The target was the DNA repair protein RecO from Flavobacteriales.

Target sequence: MDITTRGFVLSAVKYGDTRLILRIYTQEFGLRSFIVGNAFAKNKSAALYFPLASVEVFFRLKNNSTLVNAKQLSAANYFHTIHVNPVKSTMVMFLAEVMQMVLKEEESNTLLYRYLEENLIRFDEREKNYADFHLWFLMQLTKFLGFFPNIEAMEQDYFDLENGVFTSESVHVEHLTQTQTQLWKALLQLDFREKQSSAFNQSQRRELLHLLMKYYQIHLPNFFQPKSLEVLHEIFS

Starting nanobody, numbered sequentially along the chain: QLQLVESGGGLVQAGGSMRLSCAASRNVDLIWSGWHRQAPGKQRELVAKIFQFLELYADSVKGRFTISRDNTKNTVYLQMNSLKVEDTAVYYCAALVRSSLKFYWGQGTQVTVSS

Modelled complex:
Amino acid sequence: MDITTRGFVLSAVKYGDTRLILRIYTQEFGLRSFIVGNAFAKNKSAALYFPLASVEVFFRLKNNSTLVNAKQLSAANYFHTIHVNPVKSTMVMFLAEVMQMVLKEEESNTLLYRYLEENLIRFDEREKNYADFHLWFLMQLTKFLGFFPNIEAMEQDYFDLENGVFTSESVHVEHLTQTQTQLWKALLQLDFREKQSSAFNQSQRRELLHLLMKYYQIHLPNFFQPKSLEVLHEIFS
Amino acid sequence: QLQLVESGGGLVQAGGSMRLSCAASRNVDLIWSGWHRQAPGKQRELVAKIFQFLELYADSVKGRFTISRDNTKNTVYLQMNSLKVEDTAVYYCAALVRSSLKFYWGQGTQVTVSS
């Protein structure tokens, strides 16, 4: 059965001399791998192979097939800044790496897909004050992953990373310091969709990213520190 | 301290060709490398970049410019063909280095295309 679906490219790997394997998070079929033939031909746009490129893929769905040929690959959303702005392209490289570790093969999630699409379009259109995007994006992504922080006791002075709750106790558990907990609360209260100014300075963004990566590592058994994490630290230095 | 040094700029007539080089001061593994340009009174814009094995070009230069890399010489090249007056700008090399995790910019080289 011939199918067209939208997706976001997470990675591209060479497959012989002329082909690529793309891992694409698809709207209707979850994370899937596609072979792209003649990938380096002059009439092909390499922009479609970049991290978090927005694509439409036409392919034949076959039973028990984990790797299929992309019969056509085209842009679904035309990004104007993400792949050409050095800061933005570095952020999406990082986010694509995270998403490869947390998204499930062949399992669609319509709400998660909409979350990705809407926010990447918003990020592309944001001309300035976008430095907090990846922090907000990663915090909100935990809603779809099942470990969004419990905010019921948000007045408490500490955050327990392991249990995902605010607490007044500072003994015998891995928790954030009072200063770190204040940053964490500020991130939880941030709505990037509404805020047009930076919420954090460089030092605060660096700390929050470290805490987010630790939080992901605690709650996701196969999550490890992304290779591109250090690049983000330098970009915002 | 890593340095990026551009060379190959200068004056060329419209329709002509020119090759820019960007040499790194030591052997480094690059995540990203490329060329930006800034015309007088305009914002700096991407011309071309290499990300892993992927090449991206600005629409204004597709088919005329070719980016390439020689890892044995730690050098990134920009071959510019069919040059137009509109290509007149200062061209900057940029690279993201894996070992240092830093962006580096060259000092720029002037390209002037006369009619």

All structures and binding outcomes described here were computed, and none was tested by experiment.

## Mutant 1: S100T

The first swap, S100T, fell in the binder's CDR3, where Ser100 only grazed Glu234 on a target helix. By the model's reckoning, this mutant bound about as well as the starting design, which remained the current lead. Thr100 made the same marginal contact, so its added methyl group probably had little to rest against.

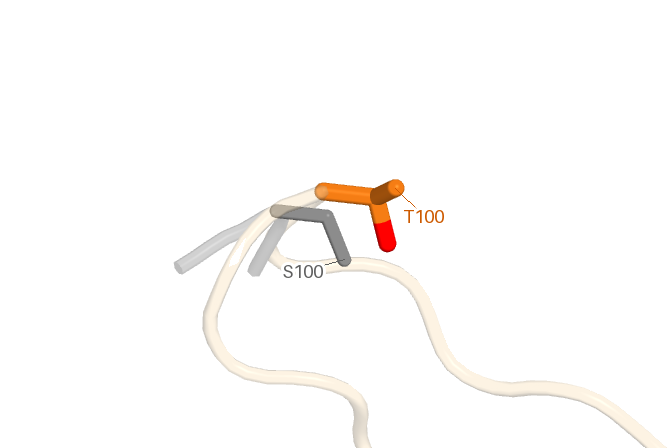
Close-up of S100T, with the old side chain in gray and the new one in orange; target residues, blue when shown, are too distant to appear here. Each close-up shows one of several predicted models, with close polar atoms joined by dashes; the text counts only contacts that most of the models share.

## Mutant 2: L101I

L101I altered the neighbouring CDR3 residue, Leu101, which lay against Glu230 and Val231 of the same target helix. Per the model, the swap probably left affinity about the same, and it was not kept. Ile101 retained both contacts and also reached target Glu234. Elsewhere, binder Ile31 met target Val231, and binder Leu96 met target Ile235, but these additional contacts brought no evident benefit.

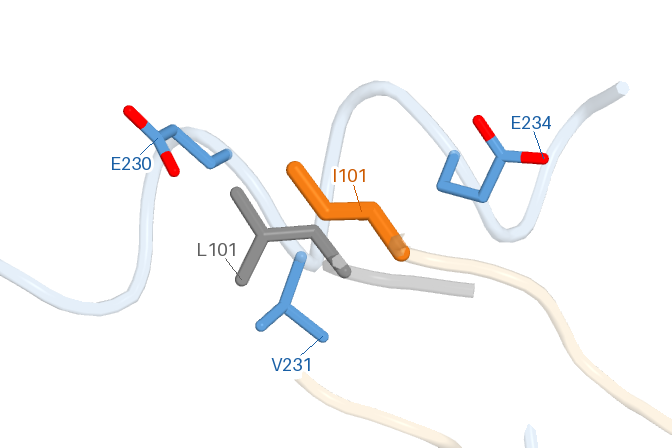
L101I beside target Glu230, Val231 and Glu234.

## Mutant 3: L101G

L101G removed the side chain with which Leu101 touched target Glu230 and Val231. The binder's predicted hold on the target was far stronger, and this mutant became the current lead. Gly101 only brushed target Val231, Glu234 and Ile235, while binder Ile31 gained a contact with Val231. That contact had also appeared with L101I, so it was unlikely to explain the gain alone. Glycine may instead have relieved crowding, or allowed CDR3 a backbone conformation unfavorable to both leucine and isoleucine.

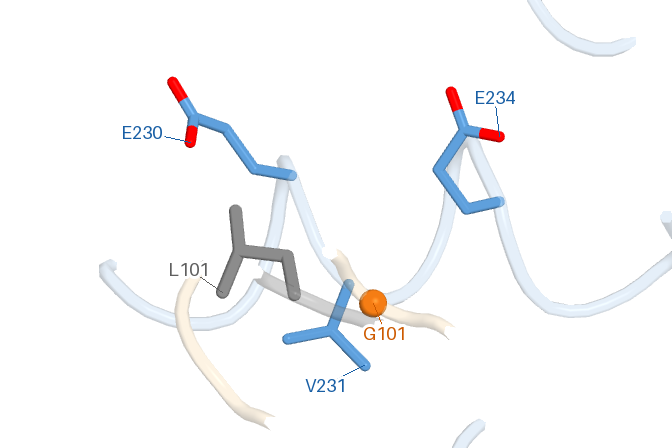
L101G with target Glu230, Val231 and Glu234.

## Mutant 4: S100T alongside Gly101

S100T was repeated in the Gly101 background, where Ser100 still lay just within reach of target Glu234. Predicted binding was essentially unchanged relative to the current lead, and serine was retained. Threonine again made only glancing contact with Glu234, suggesting that this peripheral position did not distinguish between the two small hydroxyl side chains.

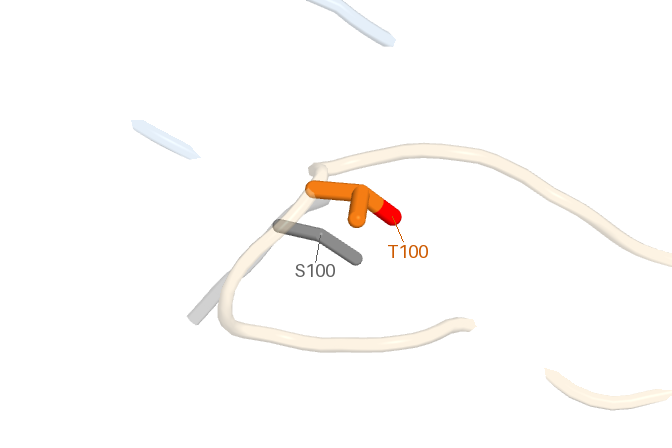
S100T, with no target residue near enough to be drawn.

## Mutant 5: L96N

L96N placed a polar amide in CDR3, where Leu96 had rested on the target's helical Val231. The modelled complex was much less tightly bound than that of the current lead. Asn96 made only faint contact with target Thr90 and Val231, and a new contact between binder Trp105 and target Pro86 did not compensate. The likely cost was the loss of a well-fitted hydrophobic contact, since asparagine is expensive to strip of water and offers little to a valine.

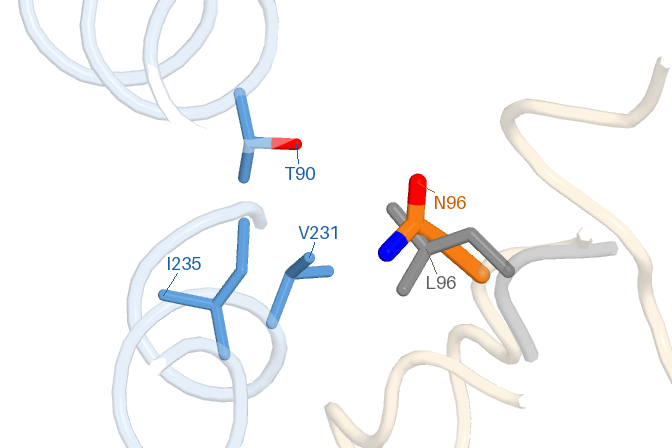
L96N among target Thr90, Val231 and Ile235.

## Mutant 6: K102Y

K102Y replaced Lys102 of CDR3, which in the current lead scarcely touched target Glu234. The model judged this mutant a weaker binder. Tyr102 lay more fully against Glu234, but binder Ile31 lost its contact with target Val231, and binder Phe103 lost one with target Ile235. The ring may have shifted the binder away from these hydrophobic residues, and removing a positive charge near a glutamate may also have contributed.

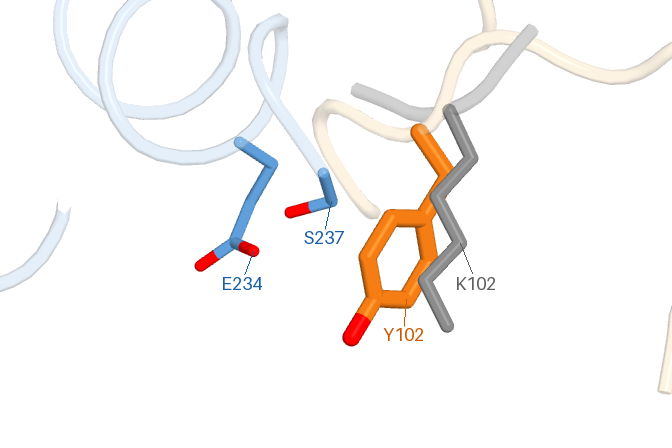
K102Y near target Glu234 and Ser237.

## Mutant 7: R98S

R98S shortened Arg98, a CDR3 residue in only slight contact with target Val231. According to the model, the swap probably lowered affinity, and arginine was retained. Ser98 touched Val231 just as lightly, so the contacts did not explain the result.

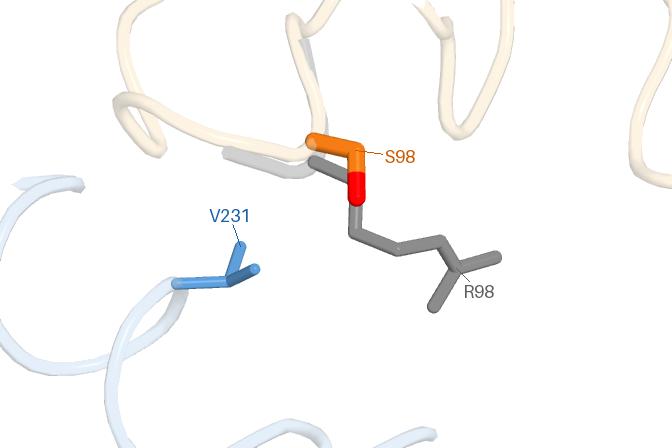
R98S next to target Val231.

## Mutant 8: F53Y

F53Y added a hydroxyl to Phe53 in CDR2. The original ring sat against the target's strand residues Ala12, Val13, Lys14 and Leu20, and against its loop residue Phe40. In this mutant, the binder's computed grip was far weaker than that of the current lead. Tyr53 preserved the packing except at Ala12, and formed hydrogen bonds to the backbone of Ala12, Val13 and Lys14. Those bonds may not have repaid the cost of desolvating the hydroxyl and fitting it into a site suited to a bare ring.

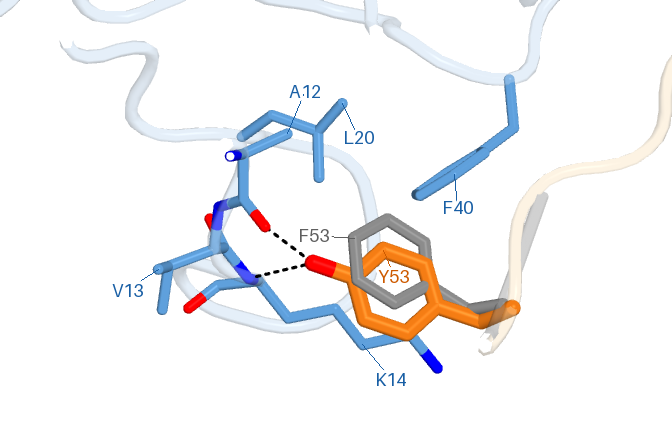
F53Y among target Ala12, Val13, Lys14, Leu20 and Phe40.

## Mutant 9: F53D

F53D put a short acidic side chain in place of the same ring, which had contacted the target's strands and Phe40. Binding was predicted to be greatly weakened relative to the current lead. Asp53 lay against target Lys14 and formed a salt bridge with it, but no longer engaged Ala12, Val13, Leu20 or Phe40. An ion pair was apparently a poor substitute for broad nonpolar burial.

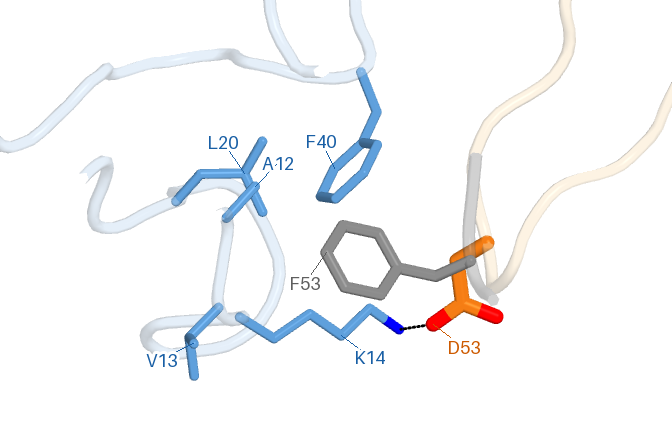
F53D with target Ala12, Val13, Lys14, Leu20 and Phe40.

## Mutant 10: F53E

F53E introduced the longer acid where Phe53 had nestled among target Lys14, Leu20, Phe40 and their neighbours. The resulting complex was expected to hold together far less tightly than that of the current lead. Glu53 merely skimmed Lys14 and Phe40 and made no salt bridge. Taken with the tyrosine and aspartate mutants, this suggested that the site depended on the shape and nonpolar character of phenylalanine.

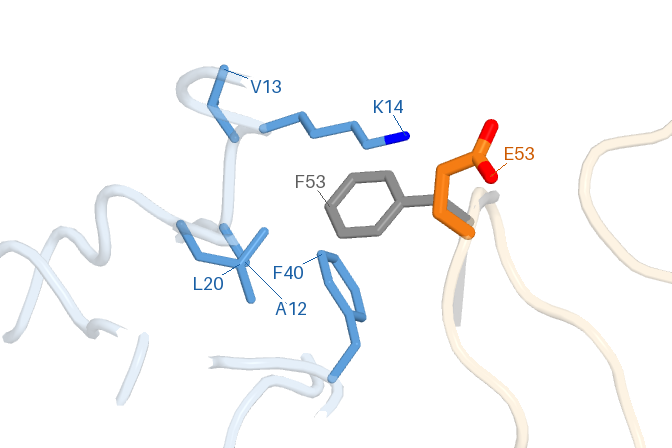
F53E beside target Ala12, Val13, Lys14, Leu20 and Phe40.

## Mutant 11: K49T

K49T changed Lys49 of CDR2, which linked two target loops by lying against Phe50 and donating a hydrogen bond to the backbone of His83. By the model's estimate, the mutant was a far weaker binder than the current lead. It could not be placed reliably on the target, so its contacts were unknown. Threonine was probably too short to reproduce either lysine's aliphatic packing or the reach of its amine.

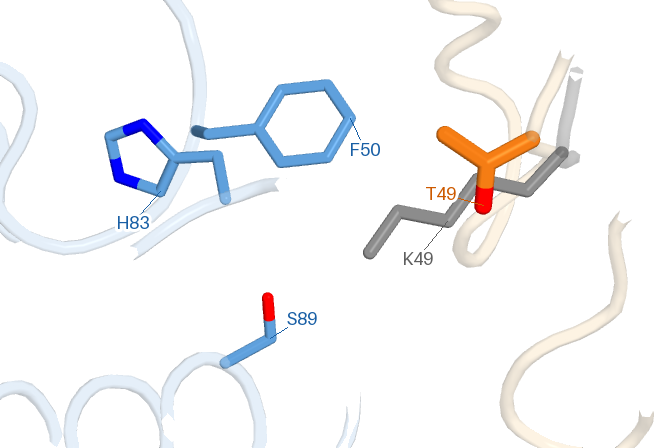
K49T with target Phe50, His83 and Ser89.

## Mutant 12: L96Y

L96Y set a large aromatic side chain at the CDR3 position where leucine contacted target Val231. The model indicated that this swap probably cut affinity sharply relative to the current lead. No dependable binding geometry emerged, although crowding by the ring was a plausible cause. Together with L96N, the result pointed to a need for a nonpolar side chain of moderate size.

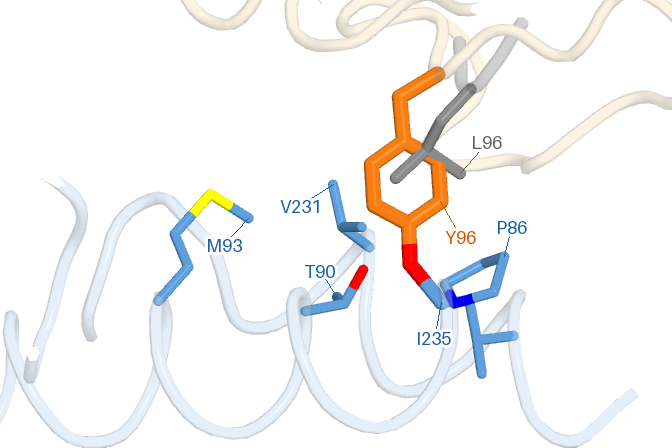
L96Y amid target Pro86, Thr90, Met93, Val231 and Ile235.

## Mutant 13: L54F

L54F enlarged Leu54 of CDR2, which leaned on target Tyr49 and Phe50 where a helix gave way to a loop. The binder's predicted hold was much weaker than that of the current lead. The mutant's position on the target was too uncertain for contacts to be assigned. Since phenylalanine is also hydrophobic, its greater size and rigid, flat shape were the more likely problem.

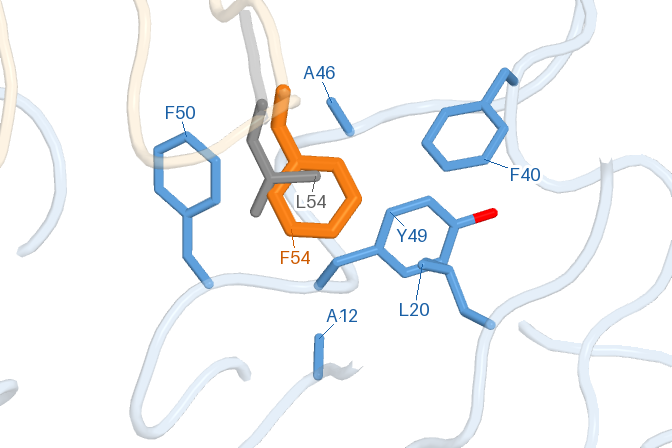
L54F near target Tyr49 and Phe50, with Ala12, Leu20, Phe40 and Ala46 also drawn.

## Mutant 14: W32E

W32E exchanged the bulky Trp32 of CDR1, which rested against the target's helical Pro86, for an acidic residue. Predicted binding improved, and the mutant became the current lead, carrying Glu32 together with Gly101. Glu32 gave up the proline contact and only lightly touched target Ser89, so direct contacts did not account for the gain. A smaller, more flexible side chain may have let the surrounding interface settle more comfortably.

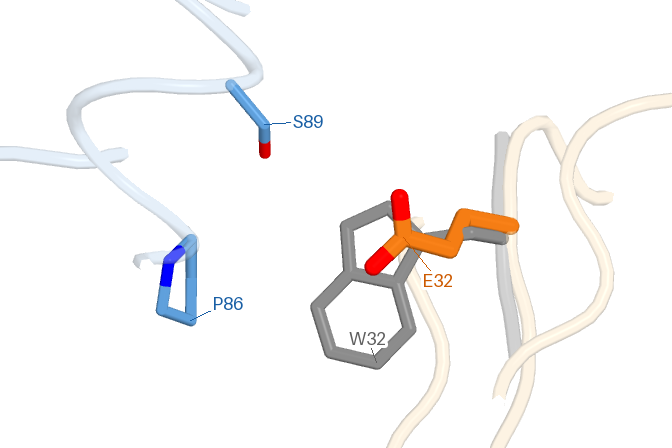
W32E beside target Pro86 and Ser89.

## Mutant 15: L54Y

L54Y introduced a phenolic ring in CDR2, where Leu54 still contacted target Tyr49 and Phe50. The complex was computed to be far less tightly bound than that of the current lead, and the swap was discarded. As with phenylalanine, the model found no trustworthy arrangement of the two proteins. Both results were consistent with a space that accommodated a branched aliphatic side chain better than an aromatic ring.

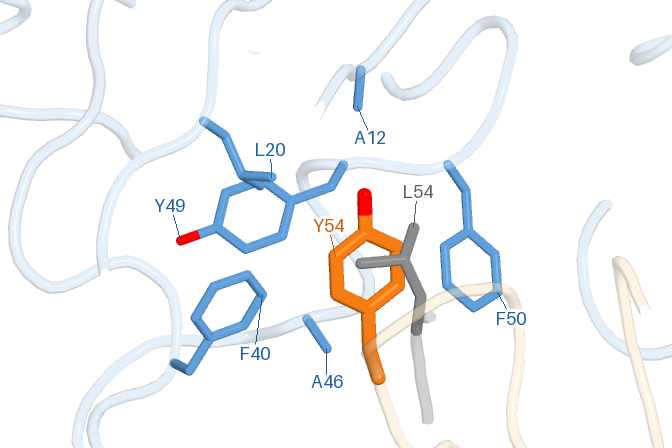
L54Y with target Ala12, Leu20, Phe40, Ala46, Tyr49 and Phe50.

## The resulting design and the target's preferences

The best design of the series carried W32E and L101G. It was predicted to bind far better than the starting nanobody, and its interface was modelled with moderate confidence.

Final sequence: QLQLVESGGGLVQAGGSMRLSCAASRNVDLIESGWHRQAPGKQRELVAKIFQFLELYADSVKGRFTISRDNTKNTVYLQMNSLKVEDTAVYYCAALVRSSGKFYWGQGTQVTVSS

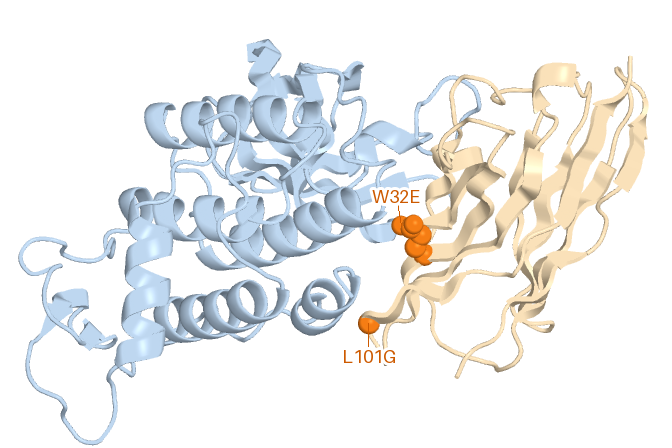
The whole final complex, with the target in pale blue, the binder in pale orange and the side chains that differ from the start as orange spheres.

The predictions favored a largely hydrophobic interface centred on CDR2. They called for a plain aromatic ring at binder position 53 against the target's strands and Phe40, leucine at 54 against target Tyr49 and Phe50, and a long hydrogen-bond donor, lysine, at 49 to reach the backbone of target His83. In CDR3, they favored a medium-sized aliphatic residue, Leu96, against target Val231. Binder Ile31, Leu46, Phe51, Leu56 and Phe103 supplied further nonpolar contacts but were never varied.

Around this core, the predictions preferred glycine at binder position 101 and glutamate over tryptophan at 32, accepted serine or threonine at 100, and favored keeping Arg98 and Lys102. They argued against aromatic rings at 54, tyrosine at 96 or 102, a shortened side chain at 49, and polar replacements at 53 or 96, even where these offered new hydrogen bonds or a salt bridge.